# Mutations in a minibinder against a Nesterenkonia FCD domain-containing protein

The target was an FCD domain-containing protein from Nesterenkonia. Its largely helical site combined charged side chains with patches suited to nonpolar packing. All structures and outcomes here were model predictions, so experiments might show different effects on binding.

Target sequence: MTPAPGVRRYSGADYVYSTLREQIISLELPPGQRLRETALAQQMKVSRTPVREALSRLLSENLVEQGPTGGTFVTPLDLEDLRELYLIRSALESVSAREAAQHASPADLAEMADLLEQMERLLDRESETHRLGALLHDVIFRAAGIHRSDEMLRQIRGHLHRYRILSNQSASRREEAFAEHRHIVDAIASRDPDAAEQAIREHVMAAYQEVKAHLQARESAA

Starting 63-residue minibinder: MTENQKIVKEGIKEKRREYYAEGIDPNGTELLKIWKEIKKEYPDYIKSNEELDEVFKAAGVVW

Folding the sequences together gives this model.
Amino acid sequence: MTPAPGVRRYSGADYVYSTLREQIISLELPPGQRLRETALAQQMKVSRTPVREALSRLLSENLVEQGPTGGTFVTPLDLEDLRELYLIRSALESVSAREAAQHASPADLAEMADLLEQMERLLDRESETHRLGALLHDVIFRAAGIHRSDEMLRQIRGHLHRYRILSNQSASRREEAFAEHRHIVDAIASRDPDAAEQAIREHVMAAYQEVKAHLQARESAA
Amino acid sequence: MTENQKIVKEGIKEKRREYYAEGIDPNGTELLKIWKEIKKEYPDYIKSNEELDEVFKAAGVVW
């Protein structure tokens, strides 16, 4: 677990970047939070140079932004940004679902079926259901074999992470999500790329509506 | 949170930071690997899978 002394662990810029990124993604540094180079350098016990380098990387990823009068801020959450992220997610996942319908091996299909069976047994366990759903998506995308889409989806999911932390899923939504996952897998197992695409687009749209509703509710309460 | 849970939470966050330092956003597969590693590295700190899942949620992990 511990890296070799003085190599990866002590890269100042990598240390600051990875720490701040984790804090932003987990909402420990909330959207809109002002980030001050001097304060960060003091808190993290580094010079200001690695802090500036880390902030520059975060800026290029749109996880922080410059304010109108200067200063660096954690990028706020935004309904239009959410919509755009889900549109792109839908397009990328649709391509993957179509390819998985054509290329999934019998072992891939067996793994998908096993995950669905586990999800059905564990529907009353929110965290277990979410974990199994994430694994099912990974199997589908691996079966699709589109490495470029996988990389783009990881970036999209990173940005969606903050929005999804804020969402809540009811028992009825978990049952709906399970049925959606079953439809996707059935289409893939039937070797029907058009049905697989439609099923995953419907699933992504439903997920979007859930997250959107939670973000709208938070804005109305403010 | 118990003291044990706080220790485990920080372990989870550190493992995520390792992925970020390598330019990787951990997804379901990588998060499951973290989940399994945490169980192995912190025996007896967490009494059930359900408790571990709650600590993951507290660490800001979404599946």
């Amino acid at each position: 677990m511990t890296p070799a002394p003085g190599v990866r662990r002590y890269s100042g810029a990598d240390y600051v970047y990875s720490t701040l990124r984790e804090q932003i993604i987990s909402l420990e540094l909330p959207p809109g939070q002002r980030l001050r180079e001097t304060a960060l350098a003091q808190q993290m016990k580094v010079s200001r140079t690695p802090v500036r380098e880390a902030l520059s990387r975060l800026l290029s990823e749109n996880l922080v932004e410059q304010g109108p009068t200067g200063g660096t801020f954690v990028t706020p959450l935004d309904l239009e940004d959410l919509r755009e992220l889900y549109l792109i997610r839908s397009a990328l996942e649709s391509v993957s679902a179509r390819e998985a319908a054509q290329h999934a091996s019998p072992a891939d299909l067996a793994e998908m079926a096993d995950l669905l069976e586990q999800m059905e047994r564990l529907l009353d366990r929110e965290s277990e259901t979410h974990r199994l759903g994430a694994l099912l998506h990974d199997v589908i995308f691996r079966a699709a074999g589109i490495h470029r889409s996988d990389e783009m989806l990881r970036q999209i999911r990173g940005h969606l992470h903050r929005y999804r932390i804020l969402s809540n899923q009811s028992a009825s939504r978990r049952e709906e999500a399970f049925a959606e996952h079953r439809h996707i897998v059935d289409a893939i197992a039937s070797r029907d790329p058009d049905a697989a695409e439609q099923a995953i687009r419907e699933h992504v749209m439903a997920a979007y509506q859930e997250v959107k509703a939670h973000l709208q509710a938070r804005e109305s309460a403010a | 949170m118990t003291e044990n849970q706080k220790i485990v939470k920080e372990g989870i966050k550190e493992k995520r930071r390792e992925y970020y330092a390598e330019g990787i956003d951990p997804n379901g597969t990588e998060l499951l690997k973290i989940w399994k590693e945490i169980k192995k590295e912190y025996p007896d700190y967490i009494k059930s899978n359900e408790e571990l899942d709650e600590v993951f949620k507290a660490a800001g992990v979404v599946w």

Initially, the binder's first helix lay against target Ser18, Thr19, Arg21 and Glu22. Its second helix met target Leu135 and Asp138, its third faced target Arg125 and Arg131, and its C-terminal loop reached target His161, Arg164 and Ile165. Each variant was made from and compared with the best design so far, called the reference. Mutated positions always belong to the binder.

## p.Asn27His, p.Glu50Asp and p.Val62Leu

This combination came out ahead in the prediction and became the reference. In the loop after the first helix, Asn27 had only grazed the target, whereas His27 rested against target Arg154 and Arg157 and hydrogen-bonded to the latter. In the third helix, Asp50 kept the salt bridge to target Arg125 but lay near the like-charged target Glu128. Leu62 retained the C-terminal packing on target His161, Arg164 and Ile165, without valine's backbone hydrogen bond to His161. This variant alone could not apportion the gain.

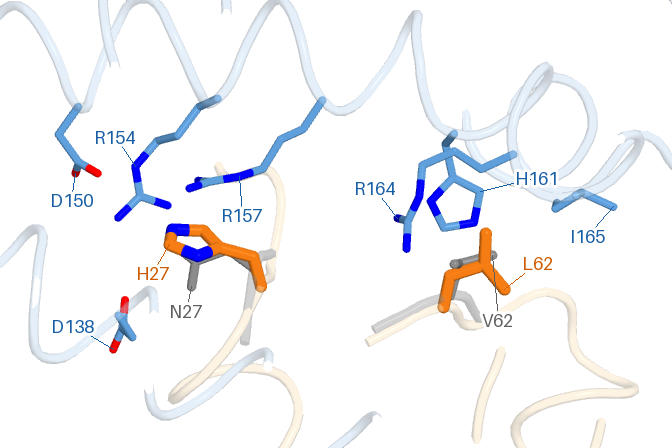
Binder p.Val62Leu and p.Asn27His near target Arg154, Arg157, His161, Arg164 and Ile165, with old side chains gray, new ones orange and target residues blue. Dashes in these pictures mark polar contacts in a single prediction; the text counts only contacts that most of the models share.

## p.His27Asn

Restoring asparagine ranked far lower, and the mutation was discarded. The model could no longer place the binder with confidence. The imidazole's packing against target Arg154 and Arg157, along with its hydrogen bond, had probably helped anchor the loop.

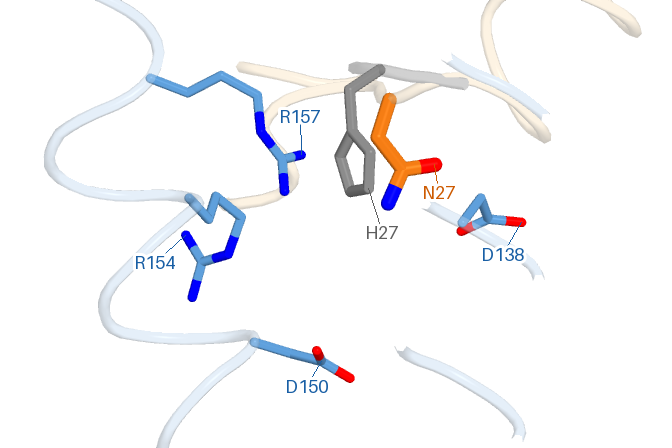
Binder p.His27Asn with target Asp138, Arg154 and Arg157.

## p.Leu62Val

The return to valine was predicted to be strongly beneficial and was carried forward. Both side chains packed against target His161, Arg164 and Ile165, so the contacts did not explain the difference. The shorter, β-branched valine may simply have fitted this surface better.

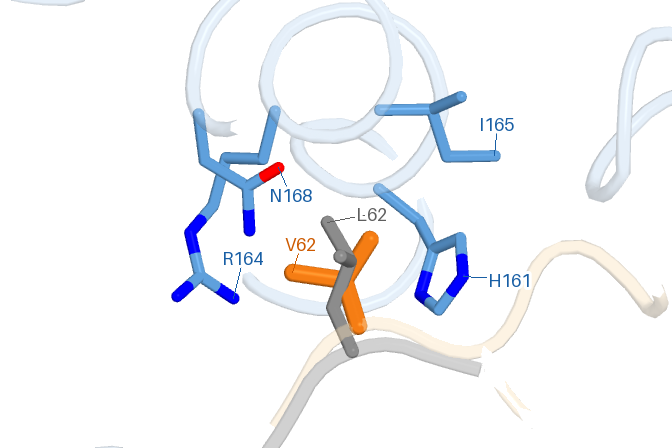
Binder p.Leu62Val with target His161, Arg164 and Ile165.

## p.Val62Gln

Glutamine at the same position came out far behind in the prediction, and Val62 stayed. No reliable binding arrangement emerged. A longer, polar side chain was presumably a poor substitute for a compact hydrophobic one against target Ile165 and its neighbors.

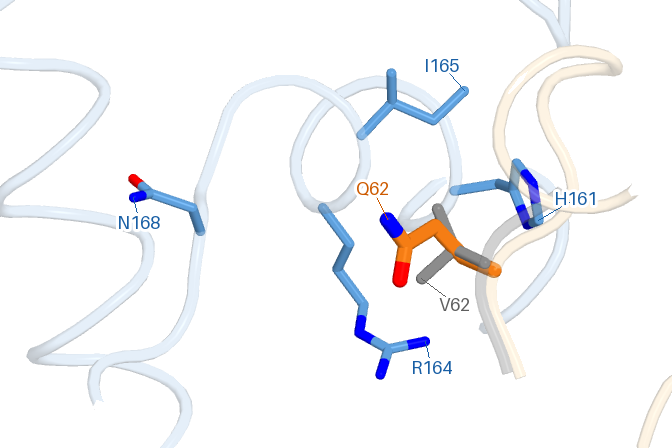
Binder p.Val62Gln with target His161, Arg164 and Ile165.

## p.His27Asn with Val62 present

In this background, asparagine ranked lower and was rejected again. His27 had leaned on target Arg157, while Asn27 only brushed target Asp138, Arg154 and Arg157. Binder Trp63 also lost its backbone hydrogen bond to target Arg164. The predictions thus favored histidine with either leucine or valine at position 62.

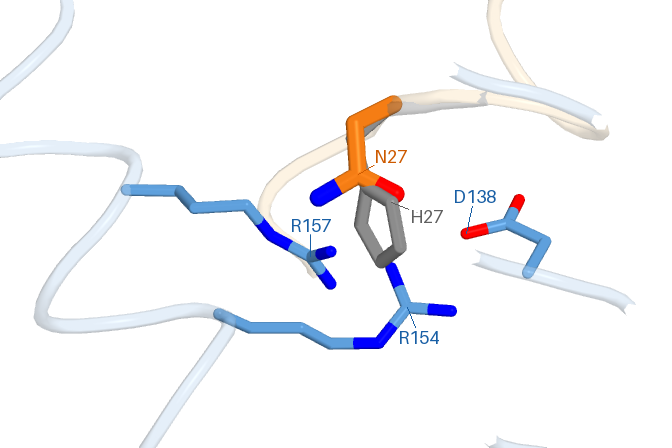
Binder p.His27Asn with target Asp138, Arg154 and Arg157.

## p.Glu18Asp, p.Thr29Arg and p.Asp50Glu

Together, these mutations were predicted to be strongly deleterious, and none was kept. In the first helix, Asp18 gained a salt bridge to target Arg9 and packed on target Tyr10, which Glu18 had scarcely reached. Glu50 still paired with target Arg125.

At the start of the second helix, Thr29 had hydrogen-bonded to target Asp138 through both backbone and side chain. Arg29 traded these bonds for salt bridges to target Glu111 and Asp138, and approached the positively charged target Arg142. Losing threonine's close-range bonds was a plausible cause, although no variant isolated it.

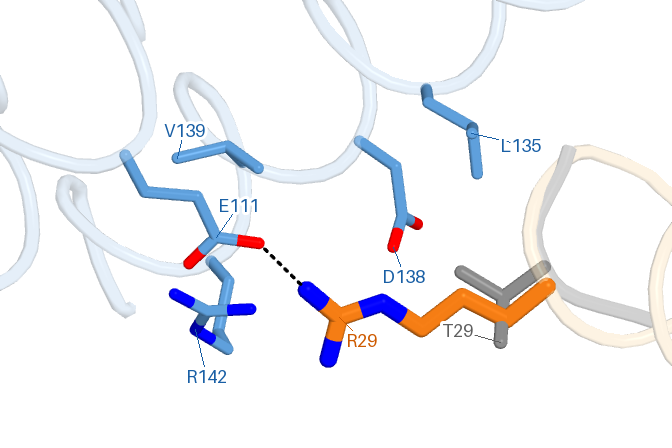
Binder p.Thr29Arg with target Glu111, Asp138 and Arg142.

## p.Arg16Gln, p.His27Asn and p.Trp35Tyr

This variant ranked much lower, leaving the reference unchanged. Gln16, in the first helix, gave up arginine's salt bridge to target Glu22 and made no stable contact. Asn27 hydrogen-bonded to target Asp138 instead of resting on target Arg157. In the second helix, Tyr35 packed against target Arg131 more than Trp35 had. Asparagine had already been unfavorable alone, and the lost salt bridge may have added to the penalty.

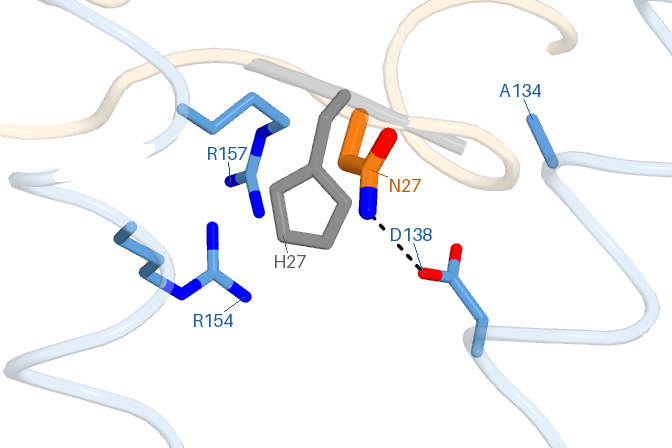
Binder p.His27Asn with target Asp138, Arg154 and Arg157.

## p.Lys13His

The prediction put histidine far behind, so lysine was retained. From the first helix, Lys13 had formed salt bridges with target Glu22 and Glu28 and a hydrogen bond with target Ser26. The variant yielded no trustworthy complex. Shorter and mostly uncharged at neutral pH, histidine probably could not engage this acidic patch in the same way.

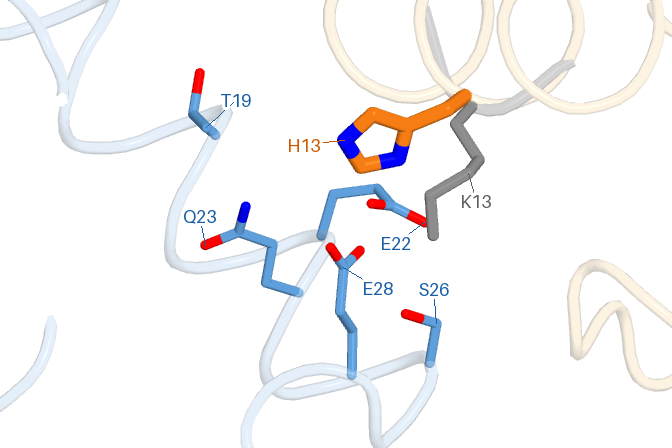
Binder p.Lys13His, laid onto the earlier design's pose, with target Glu22, Ser26 and Glu28.

## p.Arg17Ile

Isoleucine ranked higher, and this variant became the reference. Arg17, in the first helix, had packed on target Ser18, Thr19 and Glu22 and formed a salt bridge with Glu22. Ile17 preserved the packing without the charge. Since binder Lys13 and Arg16 already paired with that glutamate, a less flexible, nonpolar side chain may have been more useful than another cation.

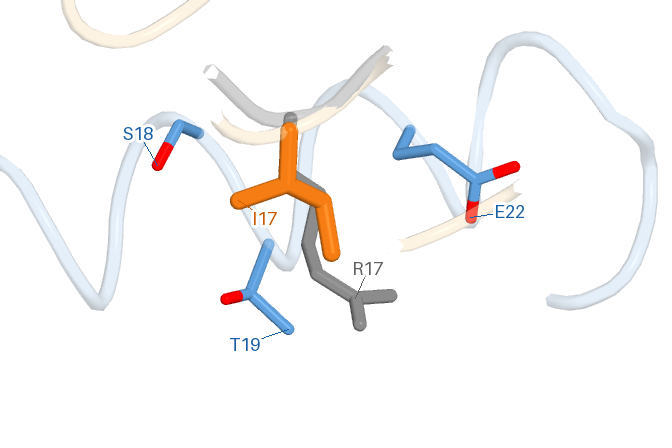
Binder p.Arg17Ile with target Ser18, Thr19 and Glu22.

## p.Ala21Leu

This mutation was predicted to be neutral and was not adopted. Ala21, in the first helix, had contacted target Tyr10. Leucine extended the packing to target Asp14 and Ser18 and added a backbone hydrogen bond to Ser18, while binder Glu22 gained a hydrogen bond to target Tyr10. However, binder Tyr20 lost its packing on target Arg21, which may have offset these gains.

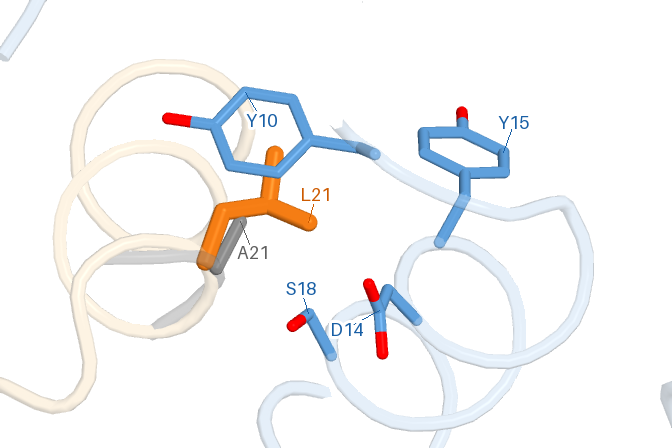
Binder p.Ala21Leu with target Tyr10, Asp14 and Ser18.

## p.Asp53Gln

Glutamine came out behind in the prediction, and Asp53 remained. Both residues packed on target Ser127 from the third helix, but only aspartate formed a salt bridge with target Arg131. The charge pair therefore appeared to be worth keeping.

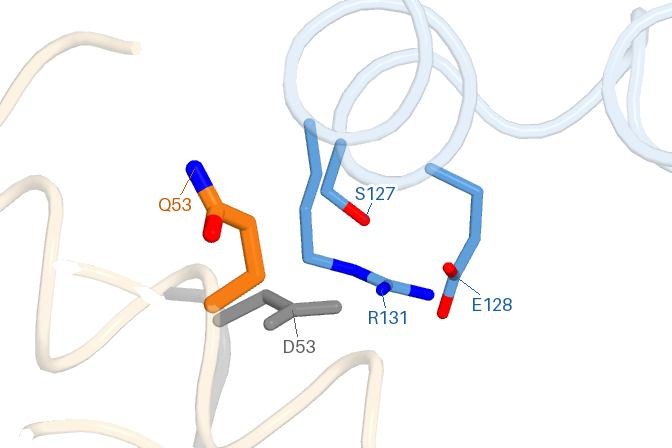
Binder p.Asp53Gln with target Ser127, Glu128 and Arg131.

## p.Asp50Glu

On its own, the longer acid ranked about level with the reference, which kept Asp50. Either residue paired with target Arg125 and lay near target Glu128, suggesting that side-chain length mattered little here. Binder His27 lost its hydrogen bond to target Arg157 without an evident net cost. The result also pointed to His27, rather than Asp50, as the likely source of the first variant's gain.

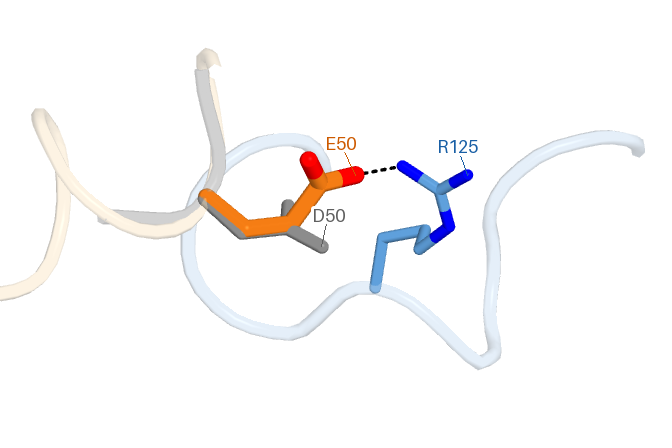
Binder p.Asp50Glu with target Arg125.

## p.Gly28His

Adding a side chain at this loop position was predicted to be deleterious, and glycine stayed. Gly28 had made little contact. His28 packed on target Ala134, Asp138 and Arg157, and hydrogen-bonded to Asp138 and the Ala134 backbone. Meanwhile, binder Thr29 lost its backbone hydrogen bond to target Asp138, and binder Trp63 lost its packing on target Ala134. The new contacts seemed to have displaced more useful ones.

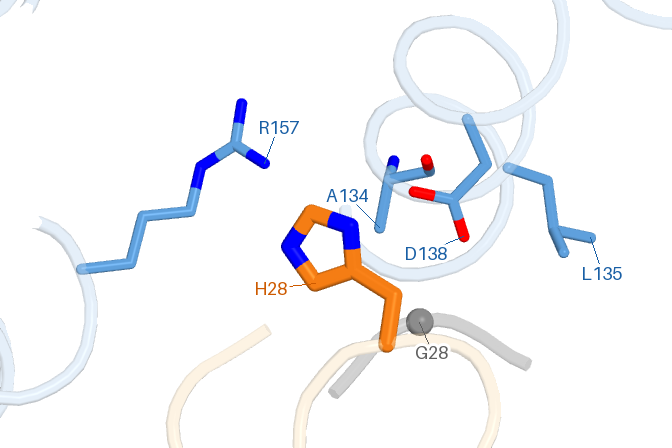
Binder p.Gly28His with target Ala134, Asp138 and Arg157.

## p.Gly60Tyr

Tyrosine in the C-terminal loop ranked far lower and was set aside. It kept glycine's backbone hydrogen bond to target His161 and added packing on target Ser26 and Ile165. Elsewhere, binder Tyr20 gained a hydrogen bond to target Glu22, but binder Lys13 lost its salt bridge to that residue. The bulky ring may have shifted the first helix or strained a turn suited to glycine.

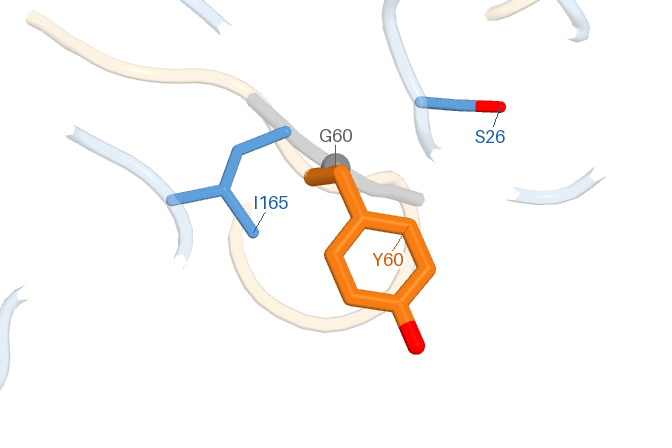
Binder p.Gly60Tyr with target Ser26 and Ile165.

## p.Tyr20Ser, p.Ala21Leu and p.Val62His

These mutations came out far behind in the prediction and were not retained. The binder's placement became too uncertain to assign new contacts. Serine removed the first-helix ring that had covered target Ser18, Arg21 and Glu22, while histidine put a larger, polar group where Val62 had met target Ile165. Because Leu21 had been neutral alone, the other mutations were the likelier causes, but their effects could not be separated.

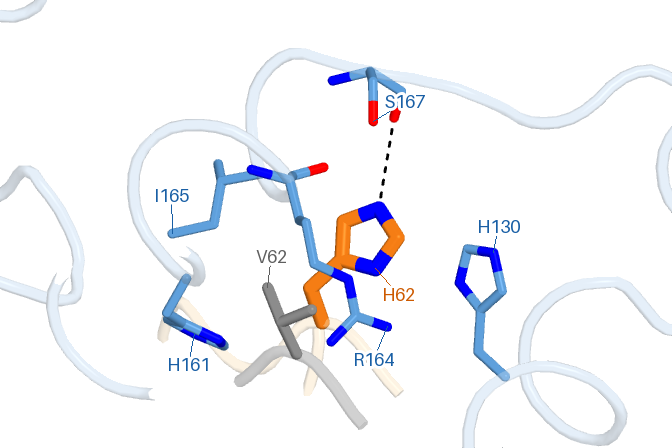
Binder p.Val62His with target His161, Arg164 and Ile165.

## The resulting design

The best design carried p.Arg17Ile, p.Asn27His and p.Glu50Asp. It ranked far higher than the starting design, and its interface was predicted with confidence.

Final sequence: MTENQKIVKEGIKEKRIEYYAEGIDPHGTELLKIWKEIKKEYPDYIKSNDELDEVFKAAGVVW

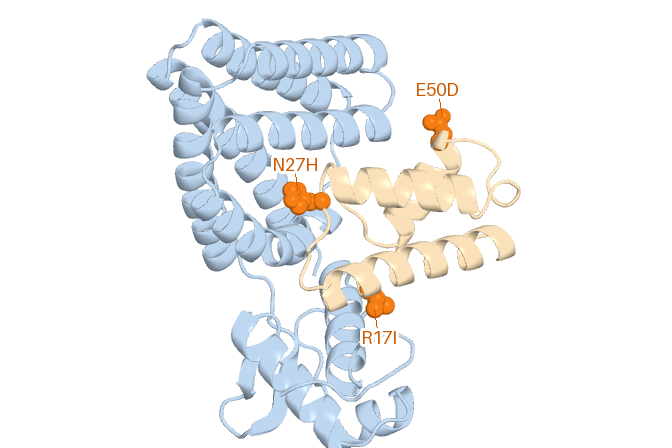
The final complex, with the target pale blue, the binder pale orange and side chains that differ from the start shown as orange spheres.

## What the predictions favored at this site

On the binder's first helix, the predictions favored a long cation, Lys13, facing target Glu22 and Glu28, and nonpolar Ile17 against target Ser18 and Thr19. Binder His27 was preferred over asparagine beside target Arg157, and an acid at binder position 53 was preferred opposite target Arg131. Either acid served at binder position 50, facing target Arg125. Against target His161, Arg164 and Ile165, compact, hydrophobic Val62 outranked both leucine and glutamine.

Binder Arg16, Tyr20 and Thr29 supplied a salt bridge, aromatic packing and hydrogen bonds, respectively, but were replaced only in combinations, so their individual importance remained uncertain. Binder Leu32 and Trp63 packed on the target helix bearing Ala134 and Leu135 and were never mutated.

The predictions disfavored bulky replacements for binder Gly28 and Gly60, larger side chains at binder position 62, and loss of charge at binder positions 13 and 53. Added contacts brought no predicted benefit when they came at the expense of established ones.